Changing an antibody Fv against a GntR-type helix-turn-helix protein

The surface this Fv covers is a patch of helices and loops where hydrophobic side chains sit beside serines, threonines and exposed backbone. It belongs to an HTH gntR-type domain-containing protein from Nocardiopsis ansamitocini, and the sequence may be just one domain. All structures and binding outcomes here are predicted, and none is measured.

Target: MVSGAPIAVSSPGGTDALTGRLKGWSAGPGALYRKLAAALARLVEEGSLAKGERLPSERVLATALGISRTTVVAAYNELRAAGVLDGRKGSGARVDRHR

Starting Fv: VH: QVQLVQSGAEVKKPGASVKVSCETSGYTFTGYGYSWVRQAPGHGLEWMGWIVPKFEITNYAQKLQGRVTMTTDTSTSTAYMELRSLRSDDTAVYYCARIYLKERTLDYWGQGTLVTVSS VL: DIQMTQSPSSVSASVGDRVTITCRASQGIDDDLAWFQHKPGKAPKLLIYAADNLESGVPSRFSGSGSGTDFTLTISSLQPEDFATYYCQQNYEDTHTFGQGTRLEIK

Predicted starting complex, target first:
């Protein structure tokens, strides 16, 4: 996959790199958490978020995007239920290795 | 000095649209969010929605969904609120307020814009 | 939607009185609660954020308390300039609902 270089989310500046790939994510109708989940799922599908990569904590991402923590929590939970993120508690927001 | 200066009062007929501007100065515009709040005569404050300009994120009050659009112009450090299909009960003073994103607080407010909707 | 209910709707008090205004959320909102003062012809003014933090430049006679669903704003010694309507607002979710307001009248 050439069009989406992997984002090094855990590196310095990784949160900024992630949010830079999310421009326009909230466009269109529907709940913010569903749109955020869809955008993050797209980044995983295209390889921009590598298998096993850790996303920012709910608090960090919420502040970076200017949205509520509850919206990020709901988005991450939807991704866990869909198997995009690892479903284990305590593992944080990690991209599932089996994709 | 932080300032939010809103456009002047407007008189509109039912069915028209209004677009209120909120020109900001004294800080980095894109470092904050912007909330719109209105107060109809004899009523309390009503939250209408907010916009985060950096990523063009908006969220609107459910009762206004489909009738309101919030936008920004970062080159002029200005936030806008447009309300369409105006009704007489949209008569109110409309405020813009800056959102300090860490605390999500409305720390600075514009002076308010009276919009009167009458036949 | 999180609904914010204030009481009382209005209160009449004398200069020097201690005044308490309450705000109740329809669900838990942690400490994500702000208080505003609104005088006729003026923009609203932030007094308290995160339930109990005094905004810079606000007189120390104002204080806030509470967490979860029940919150209070207290004015320890009422001054003539405190005549206003007071609003609570939750910012726990992406909707930022206000209470209906409490009008404070000076006798």
């Amino acid at each position: 996959m050439v069009s989406g270089a992997p984002i090094a989310v855990s590196s310095p500046g990784g949160t900024d790199a992630l949010t830079g790939r999310l421009k326009g994510w909230s466009a269109g109708p529907g709940a913010l958490y569903r749109k955020l989940a869809a955008a993050l799922a797209r980044l995983v599908e295209e390889g921009s978020l590598a298998k096993g990569e850790r996303l920012p904590s709910e608090r960090v991402l919420a502040t970076a995007l200017g949205i509520s923590r509850t919206t990020v929590v709901a988005a991450y939970n939807e991704l866990r239920a869909a198997g995009v993120l690892d479903g284990r508690k305590g593992s944080g927001a990690r991209v599932d290795r089996h994709r | 000095q932080v300032q939010l200066v809103q456009s002047g009062a407007e008189v509109k007929k039912p069915g028209a649209s209004v677009k209120v501007s909120c020109e900001t100065s004294g800080y980095t515009f894109t470092g904050y969010g912007y909330s719109w709040v209105r107060q109809a005569p004899g009523h309390g404050l009503e939250w209408m929605g907010w916009i985060v300009p950096k990523f063009e994120i908006t969220n609107y009050a459910q009762k206004l969904q489909g009738r309101v659009t919030m936008t920004t112009d970062t080159s002029t450090s200005t936030a806008y609120m447009e309300l369409r299909s105006l009704r007489s009960d949209d008569t109110a003073v409309y405020y813009c307020a800056r959102i300090y994103l860490k605390e999500r607080t409305l720390d600075y407010w514009g002076q308010g814009t009276l919009v009167t909707v009458s036949s | 939607d999180i609904q914010m209910t204030q009481s009382p709707s209005s209160v009449s008090a004398s200069v020097g009185d201690r005044v308490t205004i309450t705000c109740r959320a329809s669900q838990g909102i942690d400490d994500d609660l702000a208080w505003f003062q609104h005088k006729p012809g003026k923009a609203p003014k932030l007094l308290i954020y995160a339930a109990d933090n005094l905004e810079s430049g606000v007189p120390s006679r104002f204080s806030g308390s509470g967490s979860g669903t029940d919150f209070t704003l207290t004015i320890s010694s009422l001054q003539p300039e405190d005549f206003a309507t007071y609003y609570c607002q939750q910012n726990y979710e992406d909707t930022h609902t206000f209470g209906q307001g409490t009008r404070l009248e000076i006798k």

Numbering runs sequentially along each chain, with no antibody scheme. Binder residues are marked VH or VL. Each design is made from, and compared with, the best so far, which I call the incumbent.

1. VL D94G. This CDR-L3 aspartate lies against target L32 and S68, and hydrogen-bonds to the S68 backbone and the S68 and T71 side chains. What the change does to predicted binding is weaken it, so the starting Fv stays. The model cannot place the variant with confidence. A carboxylate suits a cluster of hydroxyl and backbone donors, and glycine presumably leaves them without a partner.

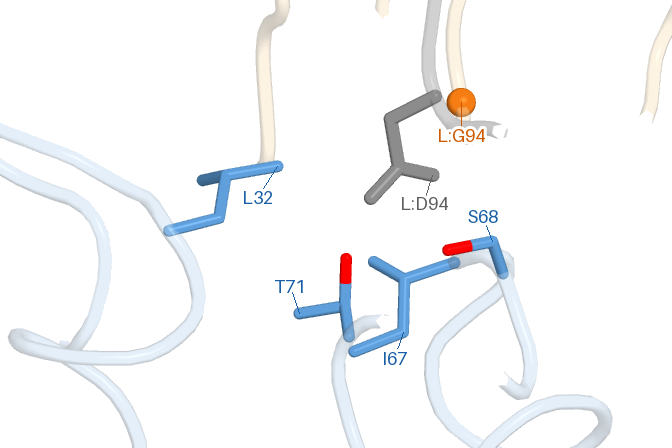
VL D94G laid onto the earlier pose near target L32, I67, S68 and T71, with the old side chain gray, the new one orange and target residues blue. Only one of the repeated predictions is pictured each time, with dashes for its possible hydrogen bonds; some don't hold up in repeat predictions, and the text doesn't count them.

2. VH T58Y. The threonine, in CDR-H2, only grazes target S26 and L32. Swapped into the incumbent, the change boosts predicted binding, and it is kept. VH Y58 hydrogen-bonds to target S26 through its own backbone. Nearby, VH F55 gains a backbone-to-backbone bond with target G24 and VH W50 reaches target I67, while some other contacts with target G66 and I67 drop away. Since the new bonds use the binder's main chain, the ring may work indirectly, by settling CDR-H2 against the target loop.

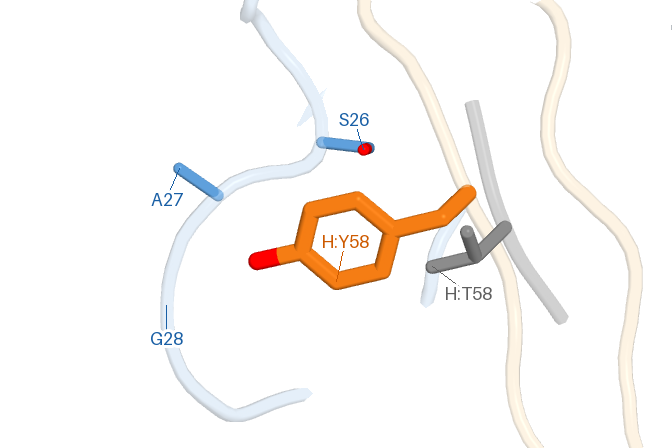
VH T58Y beside target S26, A27 and G28.

3. VH W50M. This CDR-H2 tryptophan rests against target L32 and I67. The change, from aromatic to aliphatic, greatly weakens binding in the prediction and is dropped. No reliable complex emerges. Methionine is hydrophobic too, so the likely loss is the broad, rigid face that the indole offers those branched side chains.

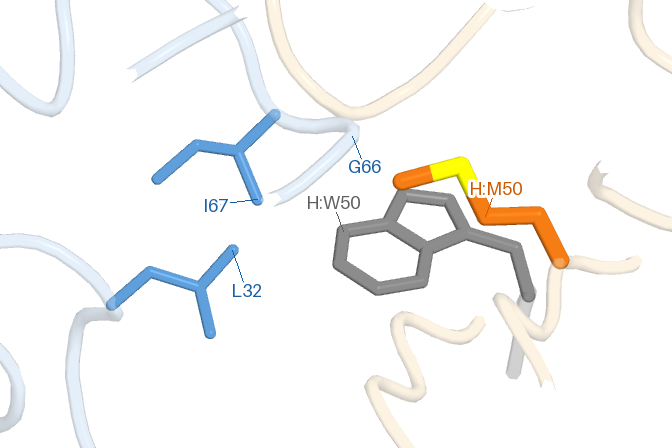
VH W50M with target L32, G66 and I67.

4. VH Y58L. The tyrosine's link to the target is its backbone bond to S26. Going by the model, leucine probably impairs binding badly, and tyrosine stays. The variant has no dependable docking position. Leucine has the same backbone groups, so the contacts don't explain this. Hydrophobic bulk alone seems insufficient to support the loop.

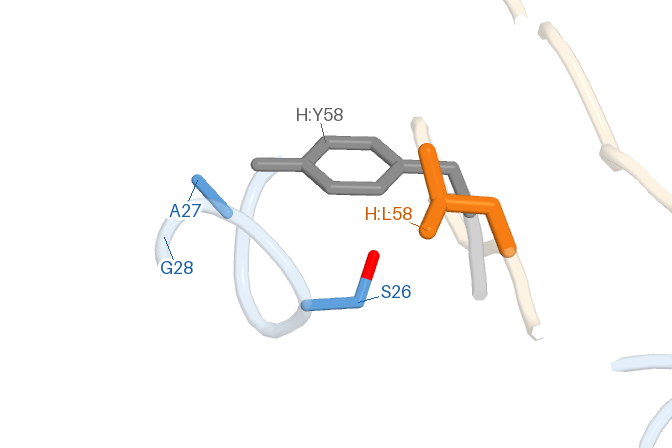
VH Y58L next to target S26, A27 and G28.

5. VL D94I. The aspartate now touches target I67 as well as L32 and S68, and still bonds to S68 and T71. What isoleucine does to computed binding is weaken it sharply, so the incumbent stands. The binding mode becomes uncertain. Isoleucine might look a good match for target L32 and I67, but it cannot accept hydrogen bonds, and those appear to matter more here.

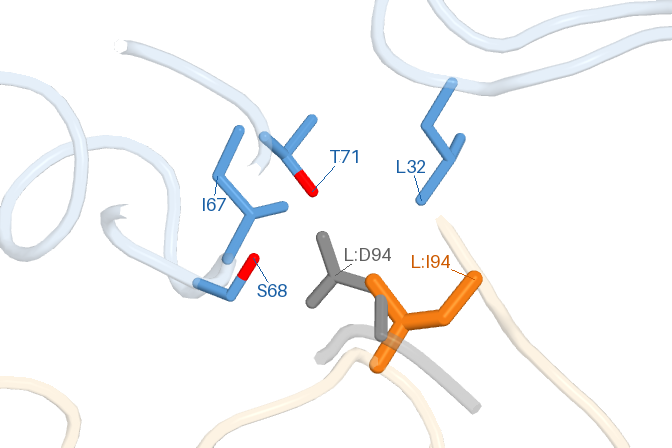
VL D94I among target L32, I67, S68 and T71.

6. VH L101Y. This CDR-H3 leucine sits against target G66. Put into the incumbent, the change improves predicted binding and is carried forward. The tyrosine contacts target T63 instead, on the neighbouring helix. Its longer reach and polar tip plausibly suit a surface made of threonine and open backbone.

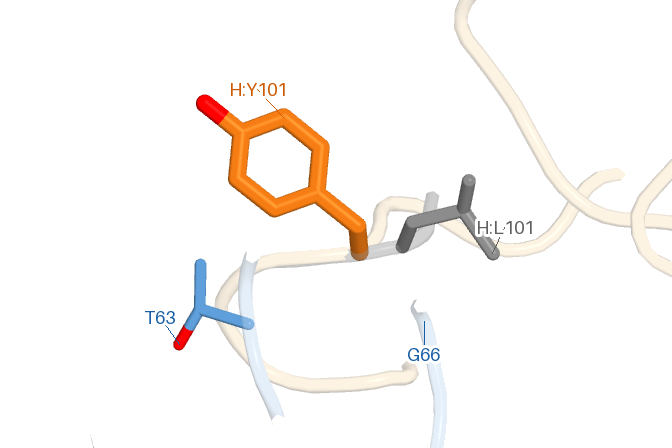
VH L101Y with target T63 and G66.

7. VH Y58T. The tyrosine still makes its backbone bond to target S26. This reversion to the starting residue greatly weakens modelled binding and is discarded. The model no longer settles on an arrangement, although threonine was tolerated in the starting Fv. The contacts don't account for that difference, but it suggests that the design carrying VH Y101 depends more on the ring at VH 58.

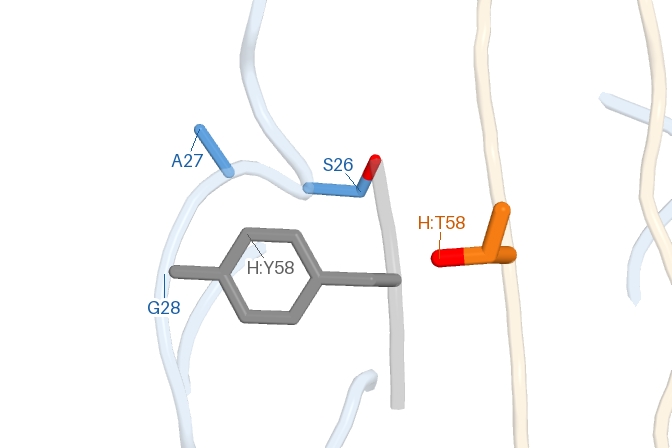
VH Y58T alongside target S26, A27 and G28.

8. VH Y101W. The tyrosine lies against target T63. Tryptophan probably impairs binding severely, according to the prediction, so tyrosine remains. There is no trustworthy complex to inspect. Leucine and tyrosine both fit here, so my guess is that the fused rings are too wide for the space.

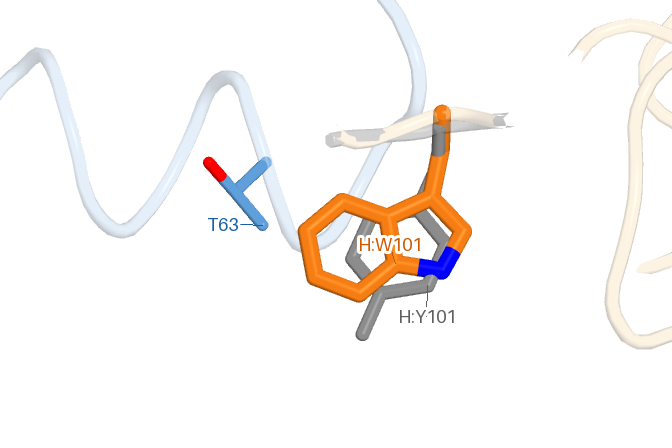
VH Y101W near target T63.

9. VH Y100V. This CDR-H3 tyrosine has no consistent contact with the target. What valine does to predicted binding is strengthen it, giving a new incumbent. Valine makes no lasting contact either, and VH I57 and Y101 lose their packing on target G24 and T63 respectively. The contacts don't explain the gain. A smaller, beta-branched residue may favor a more suitable CDR-H3 shape.

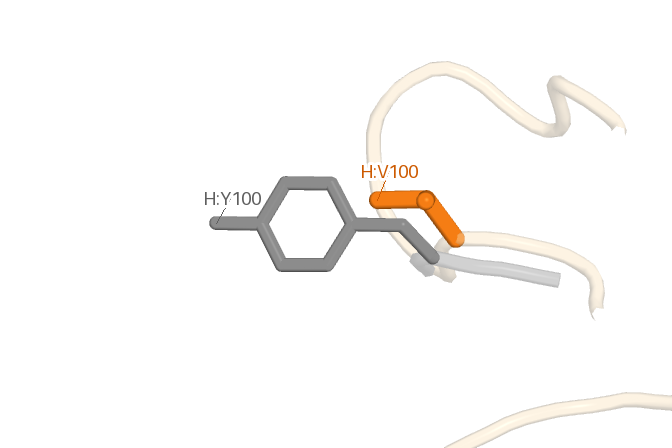
VH Y100V, with no target residue close enough to be drawn.

10. VL D94Y. The aspartate retains its bonds to target S68 and T71 and its packing on L32, I67 and S68. Swapped into the incumbent, tyrosine heavily impairs computed binding and is not kept. The Fv finds no convincing position on the target. Tyrosine can hydrogen-bond, but its hydroxyl sits at the far end of a large ring, probably well beyond the donors that a short carboxylate reaches.

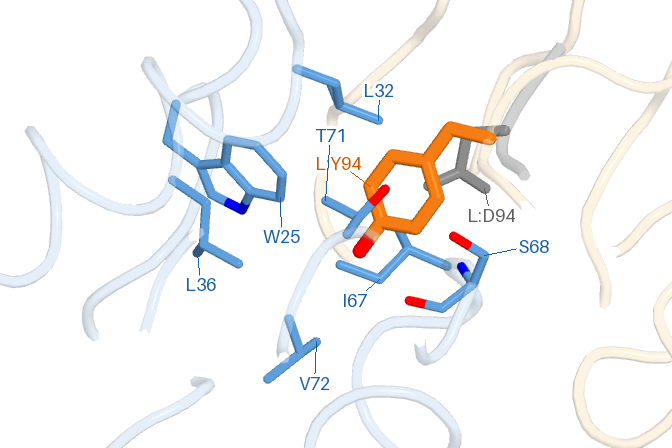
VL D94Y laid onto the earlier pose, surrounded by target W25, L32, I67, S68 and T71.

11. VH K102P. The lysine, in CDR-H3, just brushes target T63. This backbone-restricting change leaves predicted binding about as is, and the incumbent keeps its lysine. Proline likewise only skims target T63. In CDR-H1, VH G31 gains a backbone-to-backbone bond with target I7 and VH Y32 meets target P6. VH I57 regains target G24, while VL Y92 loses its backbone bond to target T70. These shifts may cancel out, and the lysine's charge seems dispensable.

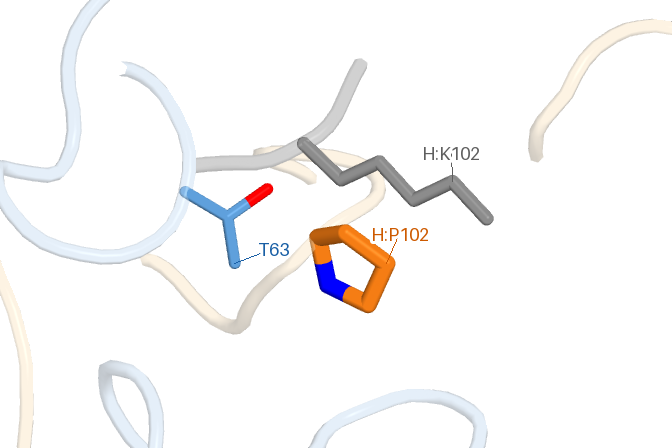
VH K102P beside target T63.

12. VH R104Y. This CDR-H3 arginine hydrogen-bonds to the backbone of target G66 and lies along I67 and S68. In the model, tyrosine probably impairs binding by a wide margin, so arginine stays. The variant cannot be docked with any certainty. A flexible arm tipped with donors is well suited to an exposed carbonyl, and a stiff ring likely cannot follow the same path.

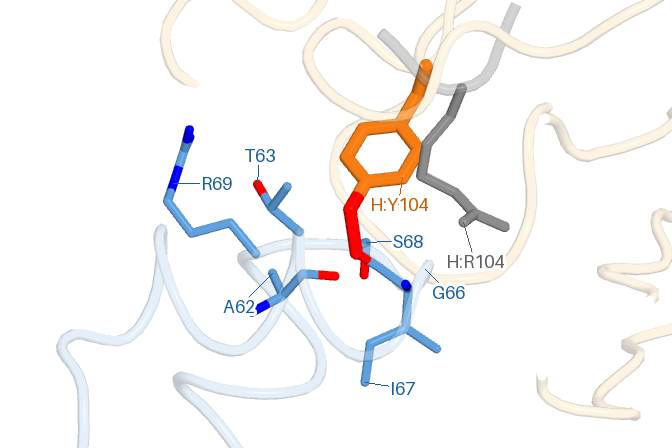
VH R104Y with target T63, G66, I67, S68 and R69.

13. VH N59R. The asparagine, in CDR-H2, sits against target L32. What arginine does to expected binding is weaken it drastically, and it is set aside. The prediction gives no firm placement. VH W50 and VL D94 also converge on target L32, so a long, charged side chain may crowd them or disturb the aspartate.

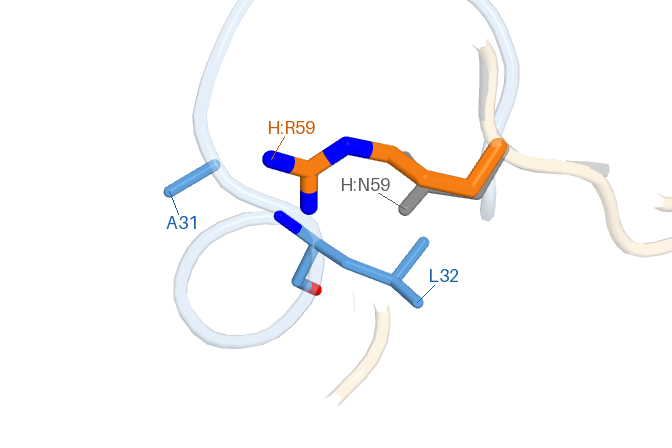
VH N59R laid onto the earlier pose near target A31 and L32.

14. VH F55L + VH I57V + VH K102P + VL E93D. In CDR-H2, VH F55 covers target T19, A64 and L65 and bonds backbone to backbone with G24, while VH I57 rests on target W25 and S26. VH K102 grazes target T63, and VL E93 in CDR-L3 grazes target S68 and T70. Swapped into the incumbent together, the changes greatly boost predicted binding, and all are kept.

The Fv shifts on the target. VH L55 now lies against target T19, L22 and K23, VH V57 keeps W25, and VH P102 and VL D93 remain peripheral. VH W50 leaves target I67, and the backbone bonds from VH Y58 to target S26 and from VL Y92 to target T70 disappear. Smaller hydrophobic side chains may let CDR-H2 seat better, but no single change can take the credit. VH K102P was neutral alone, and the others were never tried separately.

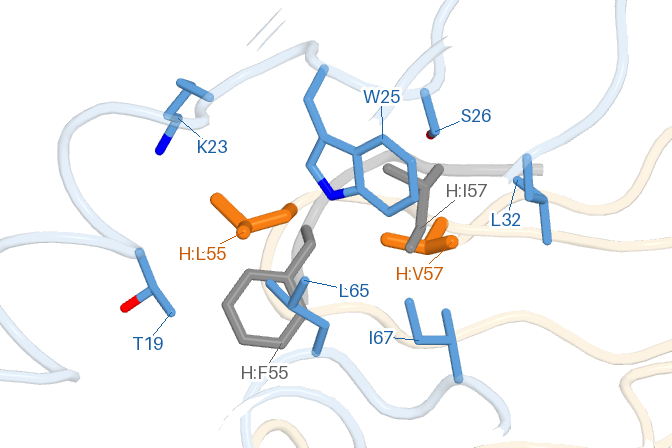
VH F55L and VH I57V with target T19, K23, W25, S26 and L65.

15. VL D94R. In the shifted complex, the aspartate still touches target L32 and S68 and bonds to S68 and T71. This charge reversal greatly weakens predicted binding, and the incumbent holds. The Fv moves again, with the arginine lying on target W25 and L65 and bonding to the L65 backbone. VH W50 trades target L32 for L65 and G66, VH V52 moves from target G66 to T63, and VH L55 loses target K23. Like the other replacements here, arginine cannot reproduce the carboxylate's bonds, which probably hold the Fv in register.

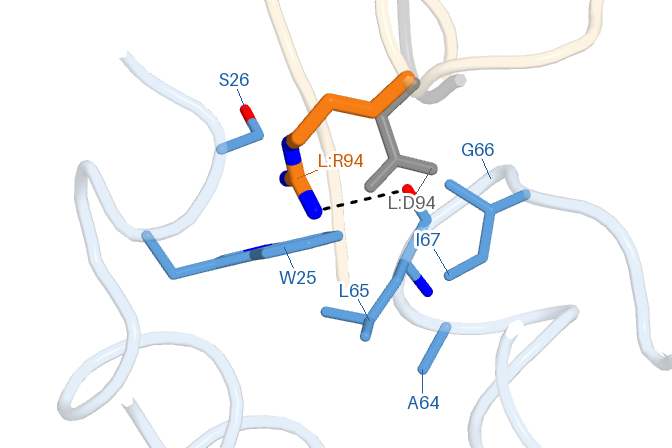
VL D94R, with the old binder laid onto the new pose, near target W25, A64, L65 and G66.

The best overall is design 14, which has a confidently modelled interface and is predicted to bind far better than the start. It carries VH F55L + I57V + T58Y + Y100V + L101Y + K102P and VL E93D.

Final Fv: VH: QVQLVQSGAEVKKPGASVKVSCETSGYTFTGYGYSWVRQAPGHGLEWMGWIVPKLEVYNYAQKLQGRVTMTTDTSTSTAYMELRSLRSDDTAVYYCARIVYPERTLDYWGQGTLVTVSS VL: DIQMTQSPSSVSASVGDRVTITCRASQGIDDDLAWFQHKPGKAPKLLIYAADNLESGVPSRFSGSGSGTDFTLTISSLQPEDFATYYCQQNYDDTHTFGQGTRLEIK

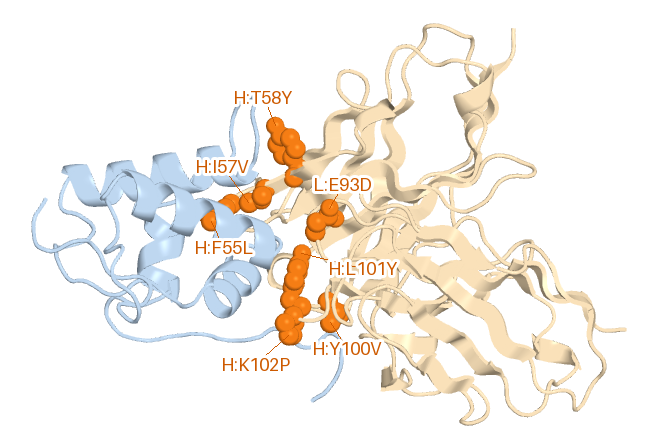
The final complex, with the target pale blue, the binder pale orange and side chains that differ from the start as orange spheres.

The predictions favor a short carboxylate at VL 94, facing target S68 and T71, with VL Y92 against target T70. Around target L32 they favor a broad aromatic at VH 50 and a compact asparagine at VH 59. Modest aliphatic residues at VH 55 and 57 suit target T19, L22, K23 and W25, though that evidence comes from a combined change. VH V52 and Y101 cover target G66 in the final model, while VH V100 and Y32 meet the target's N-terminal S3, G4 and P6.

They also favor keeping tyrosine at VH 58 and arginine at VH 104, although neither is among the final steady contacts. Avoid replacing VL D94, giving up the rings at VH 50 or 58, or putting arginine at VH 59, tryptophan at VH 101 or tyrosine at VH 104.